# Mutating an antibody Fv against a bacterial cytochrome c

The target was a cytochrome c from Gammaproteobacteria. The modeled site combined helical surfaces with an adjoining loop, presenting both hydrophobic and acidic side chains.

Target sequence: MPAGRPFSMESLMRGARLYQEQCAQCHGPDAQGHPDWQNPQVTAAPPLNGTGNEWKRTKAELLNAILNGVTRDGVPVMPAWKGRLTQQEAEDVIAWFQALWPVDVYEKWHKANADAPTAPRS

Starting Fv: VH: QVQLVESGGGLVKPGGSLRLSCVSSGFSISRRSMSWVRQAPGGGLEWVANIFSPVDLAYYVDSVKGRFTSSRDNTKNSLFLQLNSLRAEDTGIYYCTRSWFYDNNWGQGTLVTVSS VL: DVVLTQSPLSLPVILGQPASISCRSSQSPLERGVFTFPNWFQQRPGQSPRRLIYKVSNRDSGVPERFSGSGSGTDFTLEISRVEAEDVGIYYCMQILSAQETFGQGTKVEIK

Computed backbone of the complex, before any changes:
Amino acid sequence: MPAGRPFSMESLMRGARLYQEQCAQCHGPDAQGHPDWQNPQVTAAPPLNGTGNEWKRTKAELLNAILNGVTRDGVPVMPAWKGRLTQQEAEDVIAWFQALWPVDVYEKWHKANADAPTAPRS
Amino acid sequence: QVQLVESGGGLVKPGGSLRLSCVSSGFSISRRSMSWVRQAPGGGLEWVANIFSPVDLAYYVDSVKGRFTSSRDNTKNSLFLQLNSLRAEDTGIYYCTRSWFYDNNWGQGTLVTVSS
Amino acid sequence: DVVLTQSPLSLPVILGQPASISCRSSQSPLERGVFTFPNWFQQRPGQSPRRLIYKVSNRDSGVPERFSGSGSGTDFTLEISRVEAEDVGIYYCMQILSAQETFGQGTKVEIK
């Protein structure tokens, strides 16, 4: 179990189930992302396992992406889970894929996230 | 060079048990999700199980739920499928695979025959 | 439960001519609010299956350009623009939904 992480095993188990059922069909069962994720001409799900750019987002930004979805130039690229997942369930998903992050990546994220403002910034 | 090699098939009577193995080379299974797919003689492909990582989480097709169980042994870089209470309709070639997004890798399969 | 229905189940073809295989899902991913789309697999005689197309229209590495996928909603198509002798085999569509996989019945492609 990664040190300094605020999640119970029950949260991680719920996150695993929710991730595999809701997210893995696009992000891969190992959160490795779609093969074309680096091609800007293709709408493709990025890695969530710490090897892409999603580890650079705050917890608030990750929650917002899950609950409200992602739109690029007026086109939805990731669906919204608001109404289908609670905020706690979305947090459980985040905890699960963060558990895949290399220790150094998680520590960098945790430090940056702890220093981030508590209110959203644009 | 990813390779997957299945073994452990054989002839067994209805109600019997077998333990299938899938040995991986070229990658570690300890943090990798895997699937089992079977094919009846002269028939089509049927998904059997997804075995996810790193948390012990598996999903099974309804016809085998409660009878089949997957497990790992990281020291042997091996995946296992325990087949219990076998029925004639479980007869087929069993493949292990990582064919979702990236690893279009299938083993050669191992034959399970369930016959009186 | 999701059912994938392929048509035709048997497809005799002429070398150099096009071939087309249909796959219909009993449930639309968009109607359930879930982004999931068929993959296509090829199984040559005596060989293990291999994936040709993932996520409707994306060819896997090493798959010839004569293979293409298309479709939307519940209806998807695999096309071979010019059939070659090595294309003989059984073709399956497959869909992943809720951590489970579903295969179509298969379409046997053989040379006339």

Binder residues are marked HC (heavy chain) or LC (light chain), and unmarked residues belong to the target. Numbering is sequential along each chain. All structures were computed, so every effect on binding is a prediction rather than a measurement. Each variant was made from the best design so far, called the parent.

## 1. HC R31N

HC R31, in CDR-H1, hydrogen-bonded to the backbone of L100. With asparagine there, predicted affinity was essentially unchanged, and the parent was kept. The shorter side chain lost the bond and only grazed D30, suggesting that the bond contributed little in this pose.

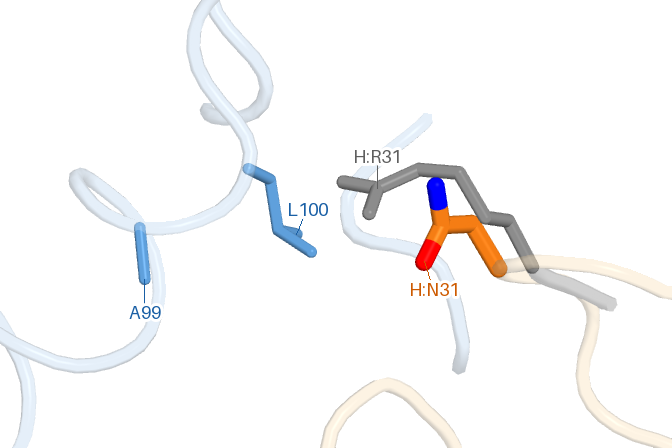
HC R31N, with the old side chain in gray, the new one in orange, and target A99 and L100 in blue. Throughout, dashed lines are the polar contacts of just the one model drawn; the description keeps to bonds found in a majority of the models.

## 2. HC S33L

Leucine replaced HC S33, a CDR-H1 residue that lay against P29 and hydrogen-bonded to D30 through both backbone and side chain. The variant ranked lower. Leucine preserved the packing and the backbone bond, so the likely cost was losing the hydroxyl's bond to D30.

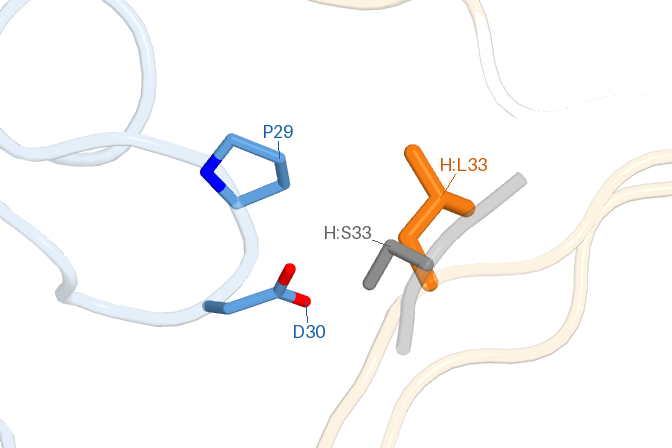
HC S33L beside target P29 and D30.

## 3. HC F52L and LC S98N

HC F52, in CDR-H2, rested on Q20 and P29, while LC S98, in CDR-L3, skimmed Q20, E21 and Q25. Changing them to leucine and asparagine sharply decreased predicted affinity. The complex could not be modeled reliably, leaving no contacts to explain the drop or assign it to either mutation.

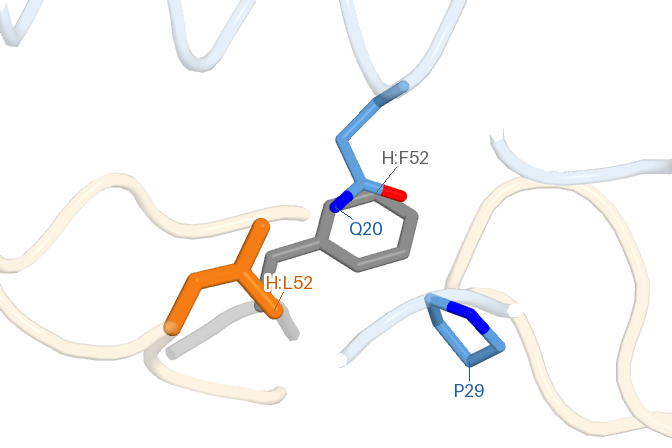
HC F52L with target Q20 and P29.

## 4. HC S33R

This mutation put a positive charge at HC S33, the partner of P29 and the acidic D30. By the model, the variant was less likely to bind. Arginine retained the P29 contact and backbone bond but formed no salt bridge, and CDR-H3 lost its packing against Q32. Its long side chain probably could not reproduce serine's short-range bond.

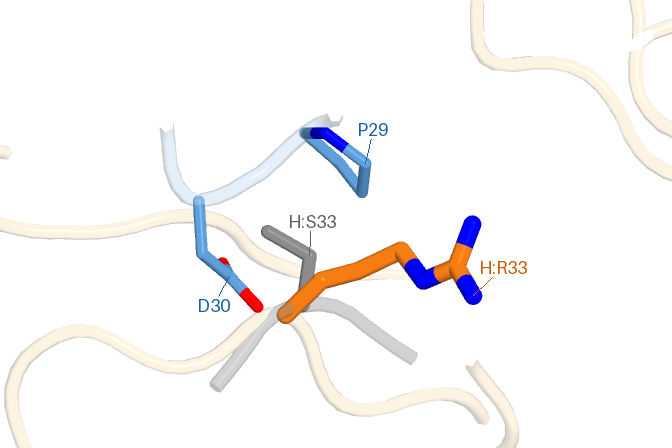
HC S33R near target P29 and D30.

## 5. HC W100M

Methionine replaced HC W100, the CDR-H3 tryptophan covering A24 and P29. The ranking hardly moved, and the mutation was not retained. Methionine found no lasting contact, but neighboring HC F101 picked up P29, which may have compensated.

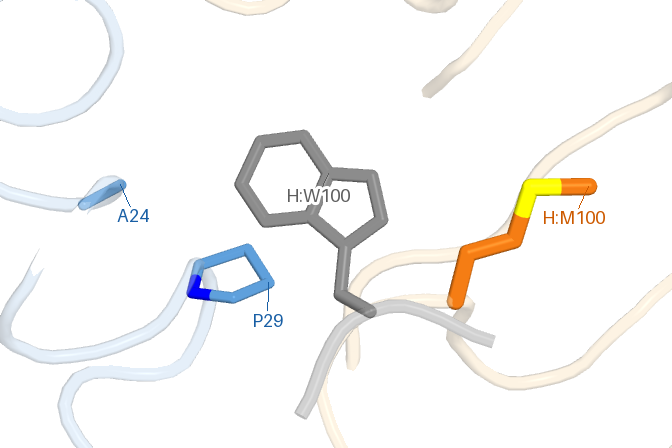
HC W100M with target A24 and P29.

## 6. HC P54Q and HC L57V

Two CDR-H2 residues changed together: HC P54, which touched L100, and HC L57, which lay across A16 and R17. Predicted affinity decreased. Glutamine still reached L100, but valine only brushed M13 and R17, and HC V55 lost M13. Looser packing along that helix was a plausible cause, although neither mutation was tested alone.

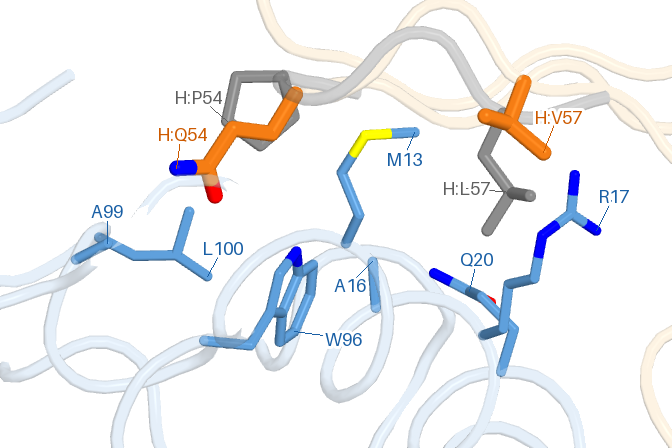
HC P54Q and HC L57V among target M13, A16, R17, Q20, W96, A99 and L100.

## 7. HC R31N and LC S98V

Asparagine again replaced HC R31, the hydrogen-bond partner of L100, while valine replaced LC S98 at the fringe of Q20, E21 and Q25. The variant ranked level with the parent, which stayed. LC V98 settled against E21 and LC F35 gained C26, while the L100 bond disappeared. These changes were apparently minor or offsetting.

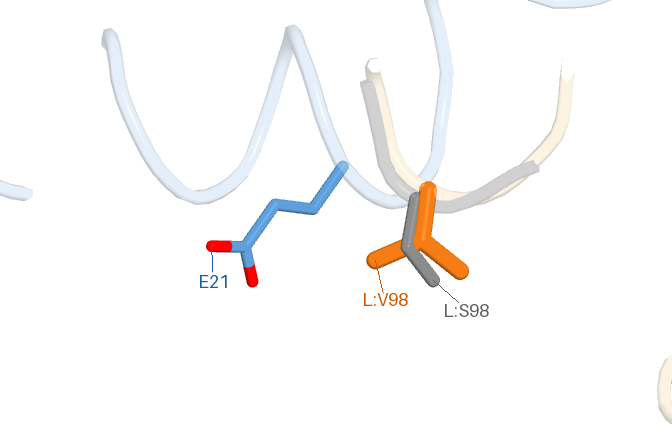
LC S98V beside target E21.

## 8. HC S33D

Aspartate took the place of HC S33, which contacted P29 and bonded to D30. This variant was far less likely to bind, by the model, and had no dependable pose. Replacing a hydrogen-bond donor with a negative charge next to D30 probably introduced repulsion.

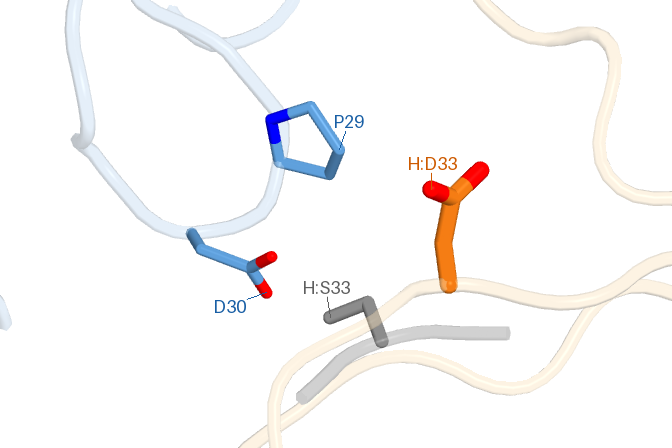
HC S33D with target P29 and D30.

## 9. LC G33N and LC S98N

Both positions were peripheral: LC G33, in CDR-L1, grazed P79 and R84, as LC S98 did Q20, E21 and Q25. Predicted affinity held steady with the two asparagines, and neither was kept. Both made only glancing contacts. Tolerance of LC S98N here cast suspicion on HC F52L, or the particular pairing, in variant 3.

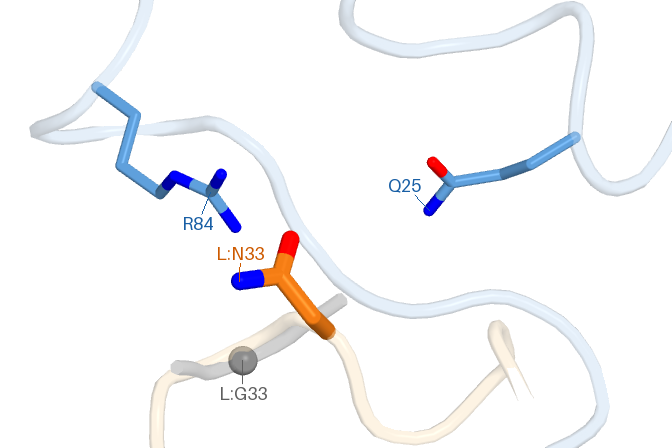
LC G33N near target Q25 and R84.

## 10. LC R32W

Tryptophan replaced LC R32, a CDR-L1 residue in marginal contact with R84. Predicted affinity increased, and this variant became the parent. The indole lay against P76, M78 and P79, and the binding pose shifted. LC V34 gained a backbone-to-backbone hydrogen bond with Q25 and contact with H34, while HC V55 reached L12. Covering a nonpolar proline and methionine patch probably drove the gain, perhaps helped by removing a positive charge near R84.

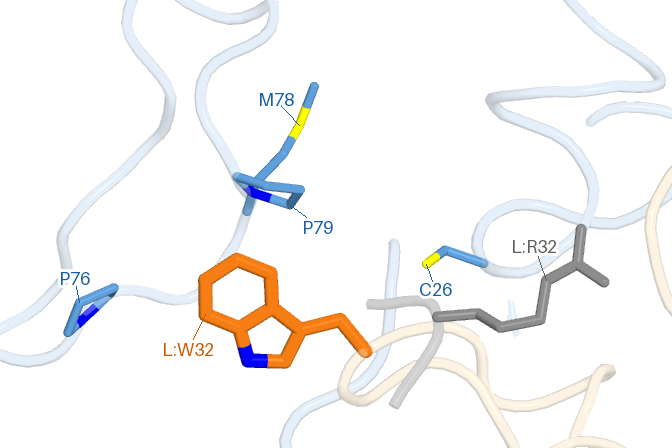
LC R32W with target C26, P76, M78 and P79, the old binder superimposed on the new pose.

## 11. HC P54V and HC D56T

In the new parent, HC P54 contacted W96 and L100, whereas HC D56 had no consistent partner. The double mutant ranked higher, so both mutations were carried forward with LC R32W. Valine added A99 to the proline's contacts, threonine lightly touched M13, and HC V55 gained M9, though HC L57 lost Q20. CDR-H2 seemed to fit the hydrophobic helical surface better, but the credit could not be divided between the mutations.

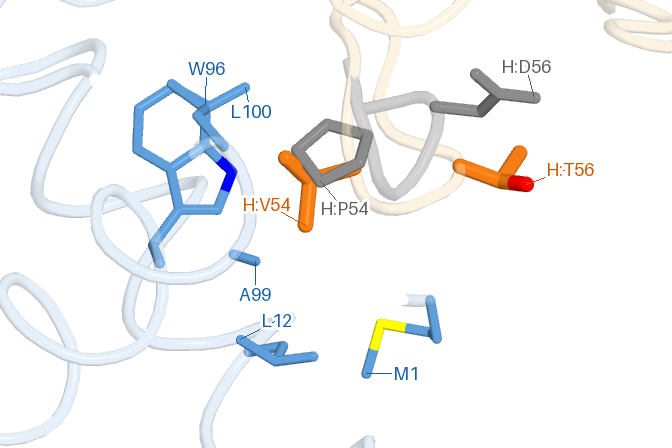
HC P54V and HC D56T with target M1, L12, W96, A99 and L100.

## 12. HC F52V and LC A99V

HC F52 and the CDR-L3 residue LC A99 both leaned on Q20. With valine at each, the design was about as likely to bind, by the model, and the parent stood. Both kept Q20, with HC V52 adding W96 and LC V99 adding E21, while HC V55 lost M9. The aromatic ring appeared dispensable in this background.

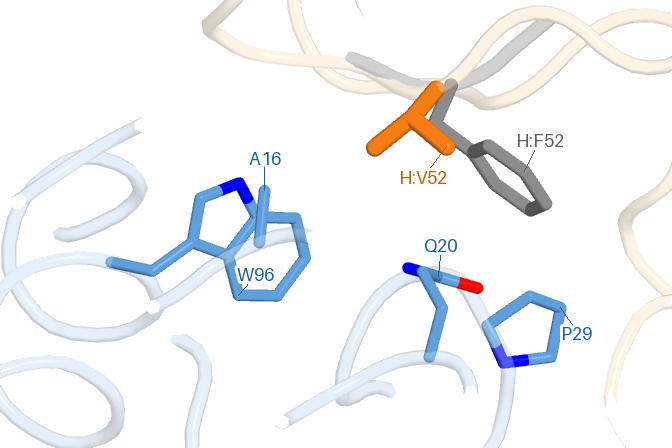
HC F52V amid target A16, Q20, P29 and W96.

## 13. HC R31I

Isoleucine replaced HC R31, which now lay against L100 as well as bonding to its backbone. The result was a decrease in predicted affinity. The packing survived, but the bond was gone and LC W32 lost P76. Asparagine had shed the same bond without penalty, so the cost may have reflected the shifted pose or isoleucine's branched, nonpolar shape.

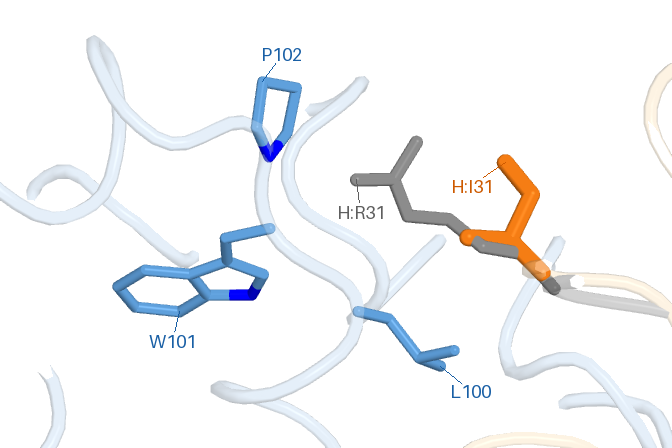
HC R31I beside target L100, W101 and P102.

## 14. HC S33L

Leucine was tried in the current parent, where HC S33 still made both hydrogen bonds to D30. It ranked far lower. Leucine gained contact with P29 but again forfeited the side-chain bond, and LC F35 lost its packing against Q25. Extra nonpolar contact apparently could not replace the hydroxyl.

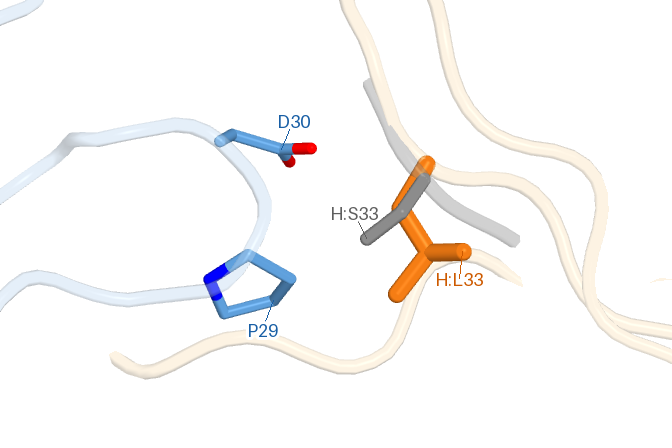
HC S33L with target P29 and D30.

## 15. HC F52V and LC V34G

HC F52 contacted Q20, while LC V34 touched H34 and bonded to the Q25 backbone. Substituting valine and glycine, respectively, left predicted affinity about the same, and neither was adopted. HC V52 again touched Q20 and W96. Glycine gave up H34 but preserved the Q25 bond, which required no side chain and may explain the tolerance.

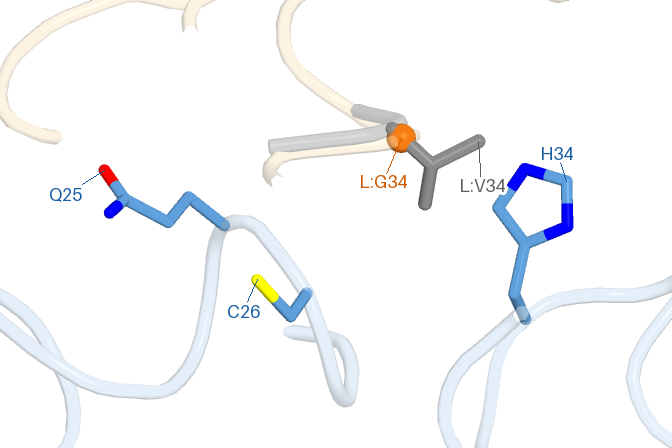
LC V34G near target Q25, C26 and H34.

## 16. LC F37L and LC A99V

LC F37, in CDR-L1, had no persistent target contact, and LC A99 touched Q20. Mutating both made no real difference to the ranking, so the parent remained. Leucine stayed out of the interface and valine maintained the Q20 contact, consistent with a neutral result.

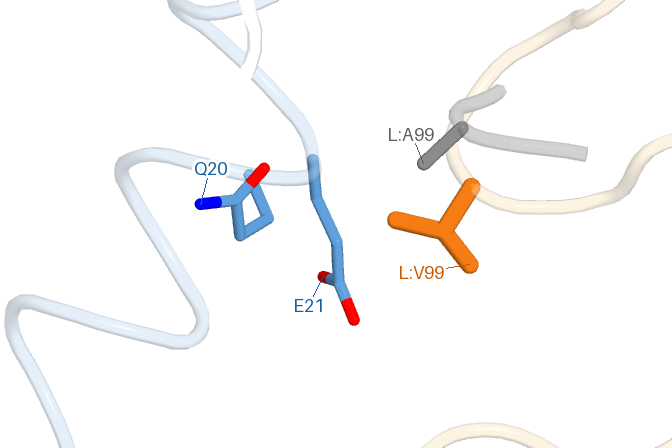
LC A99V beside target Q20 and E21.

## 17. HC L57M

Methionine replaced HC L57 over A16 and R17. The model judged this variant less likely to bind. Methionine kept both contacts and added Q20, and HC R98 formed a salt bridge with D30, while HC V55 lost M9. These contacts did not readily explain the decline, though ordering a more flexible side chain may have carried a cost.

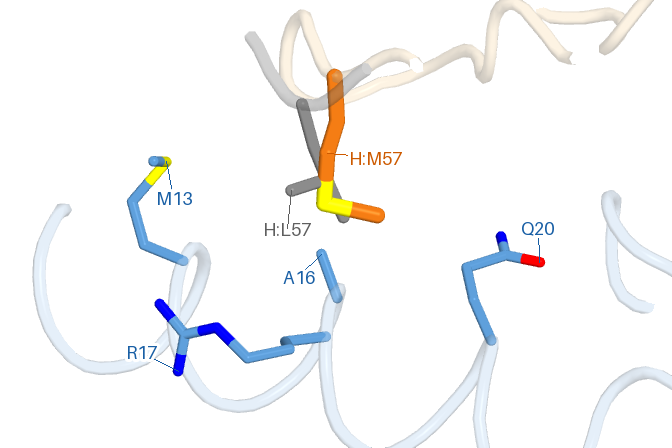
HC L57M with target M13, A16, R17 and Q20.

## The final design and what the predictions favored

Variant 11 was the best overall, carrying LC R32W, HC P54V and HC D56T. It ranked higher than the starting Fv, and its interface was predicted with moderate confidence.

Final Fv: VH: QVQLVESGGGLVKPGGSLRLSCVSSGFSISRRSMSWVRQAPGGGLEWVANIFSVVTLAYYVDSVKGRFTSSRDNTKNSLFLQLNSLRAEDTGIYYCTRSWFYDNNWGQGTLVTVSS VL: DVVLTQSPLSLPVILGQPASISCRSSQSPLEWGVFTFPNWFQQRPGQSPRRLIYKVSNRDSGVPERFSGSGSGTDFTLEISRVEAEDVGIYYCMQILSAQETFGQGTKVEIK

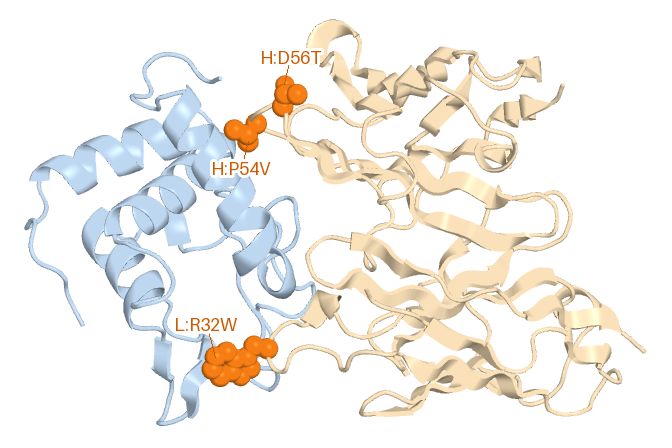
The final complex, with the target in pale blue, the binder in pale orange and the mutated side chains as orange spheres.

The predictions favored hydrophobic coverage of two patches. One took a large aromatic residue, LC W32, against P76, M78 and P79. The other took the branched aliphatic side chains of CDR-H2: HC V54, introduced together with HC T56, on W96, A99 and L100; HC V55 on M9, L12 and M13; and HC L57 on A16 and R17.

The clearest polar preference was for a small hydrogen-bond donor, HC S33, facing D30. Backbone bonds from LC V34 and LC F35 to Q25 also supported the modeled interface, as did bonds from HC Y59 to E21 and HC Y102 to Q32, though neither tyrosine was varied.

The predictions argued against bulky or charged replacements for HC S33, methionine at HC L57 and isoleucine at HC R31. They also disfavored HC P54Q paired with HC L57V, and HC F52L paired with LC S98N. Extra contact with E21 from CDR-L3 brought no evident benefit in the combinations tried: the favored binder covered the nonpolar patches while leaving serine's bond to D30 intact.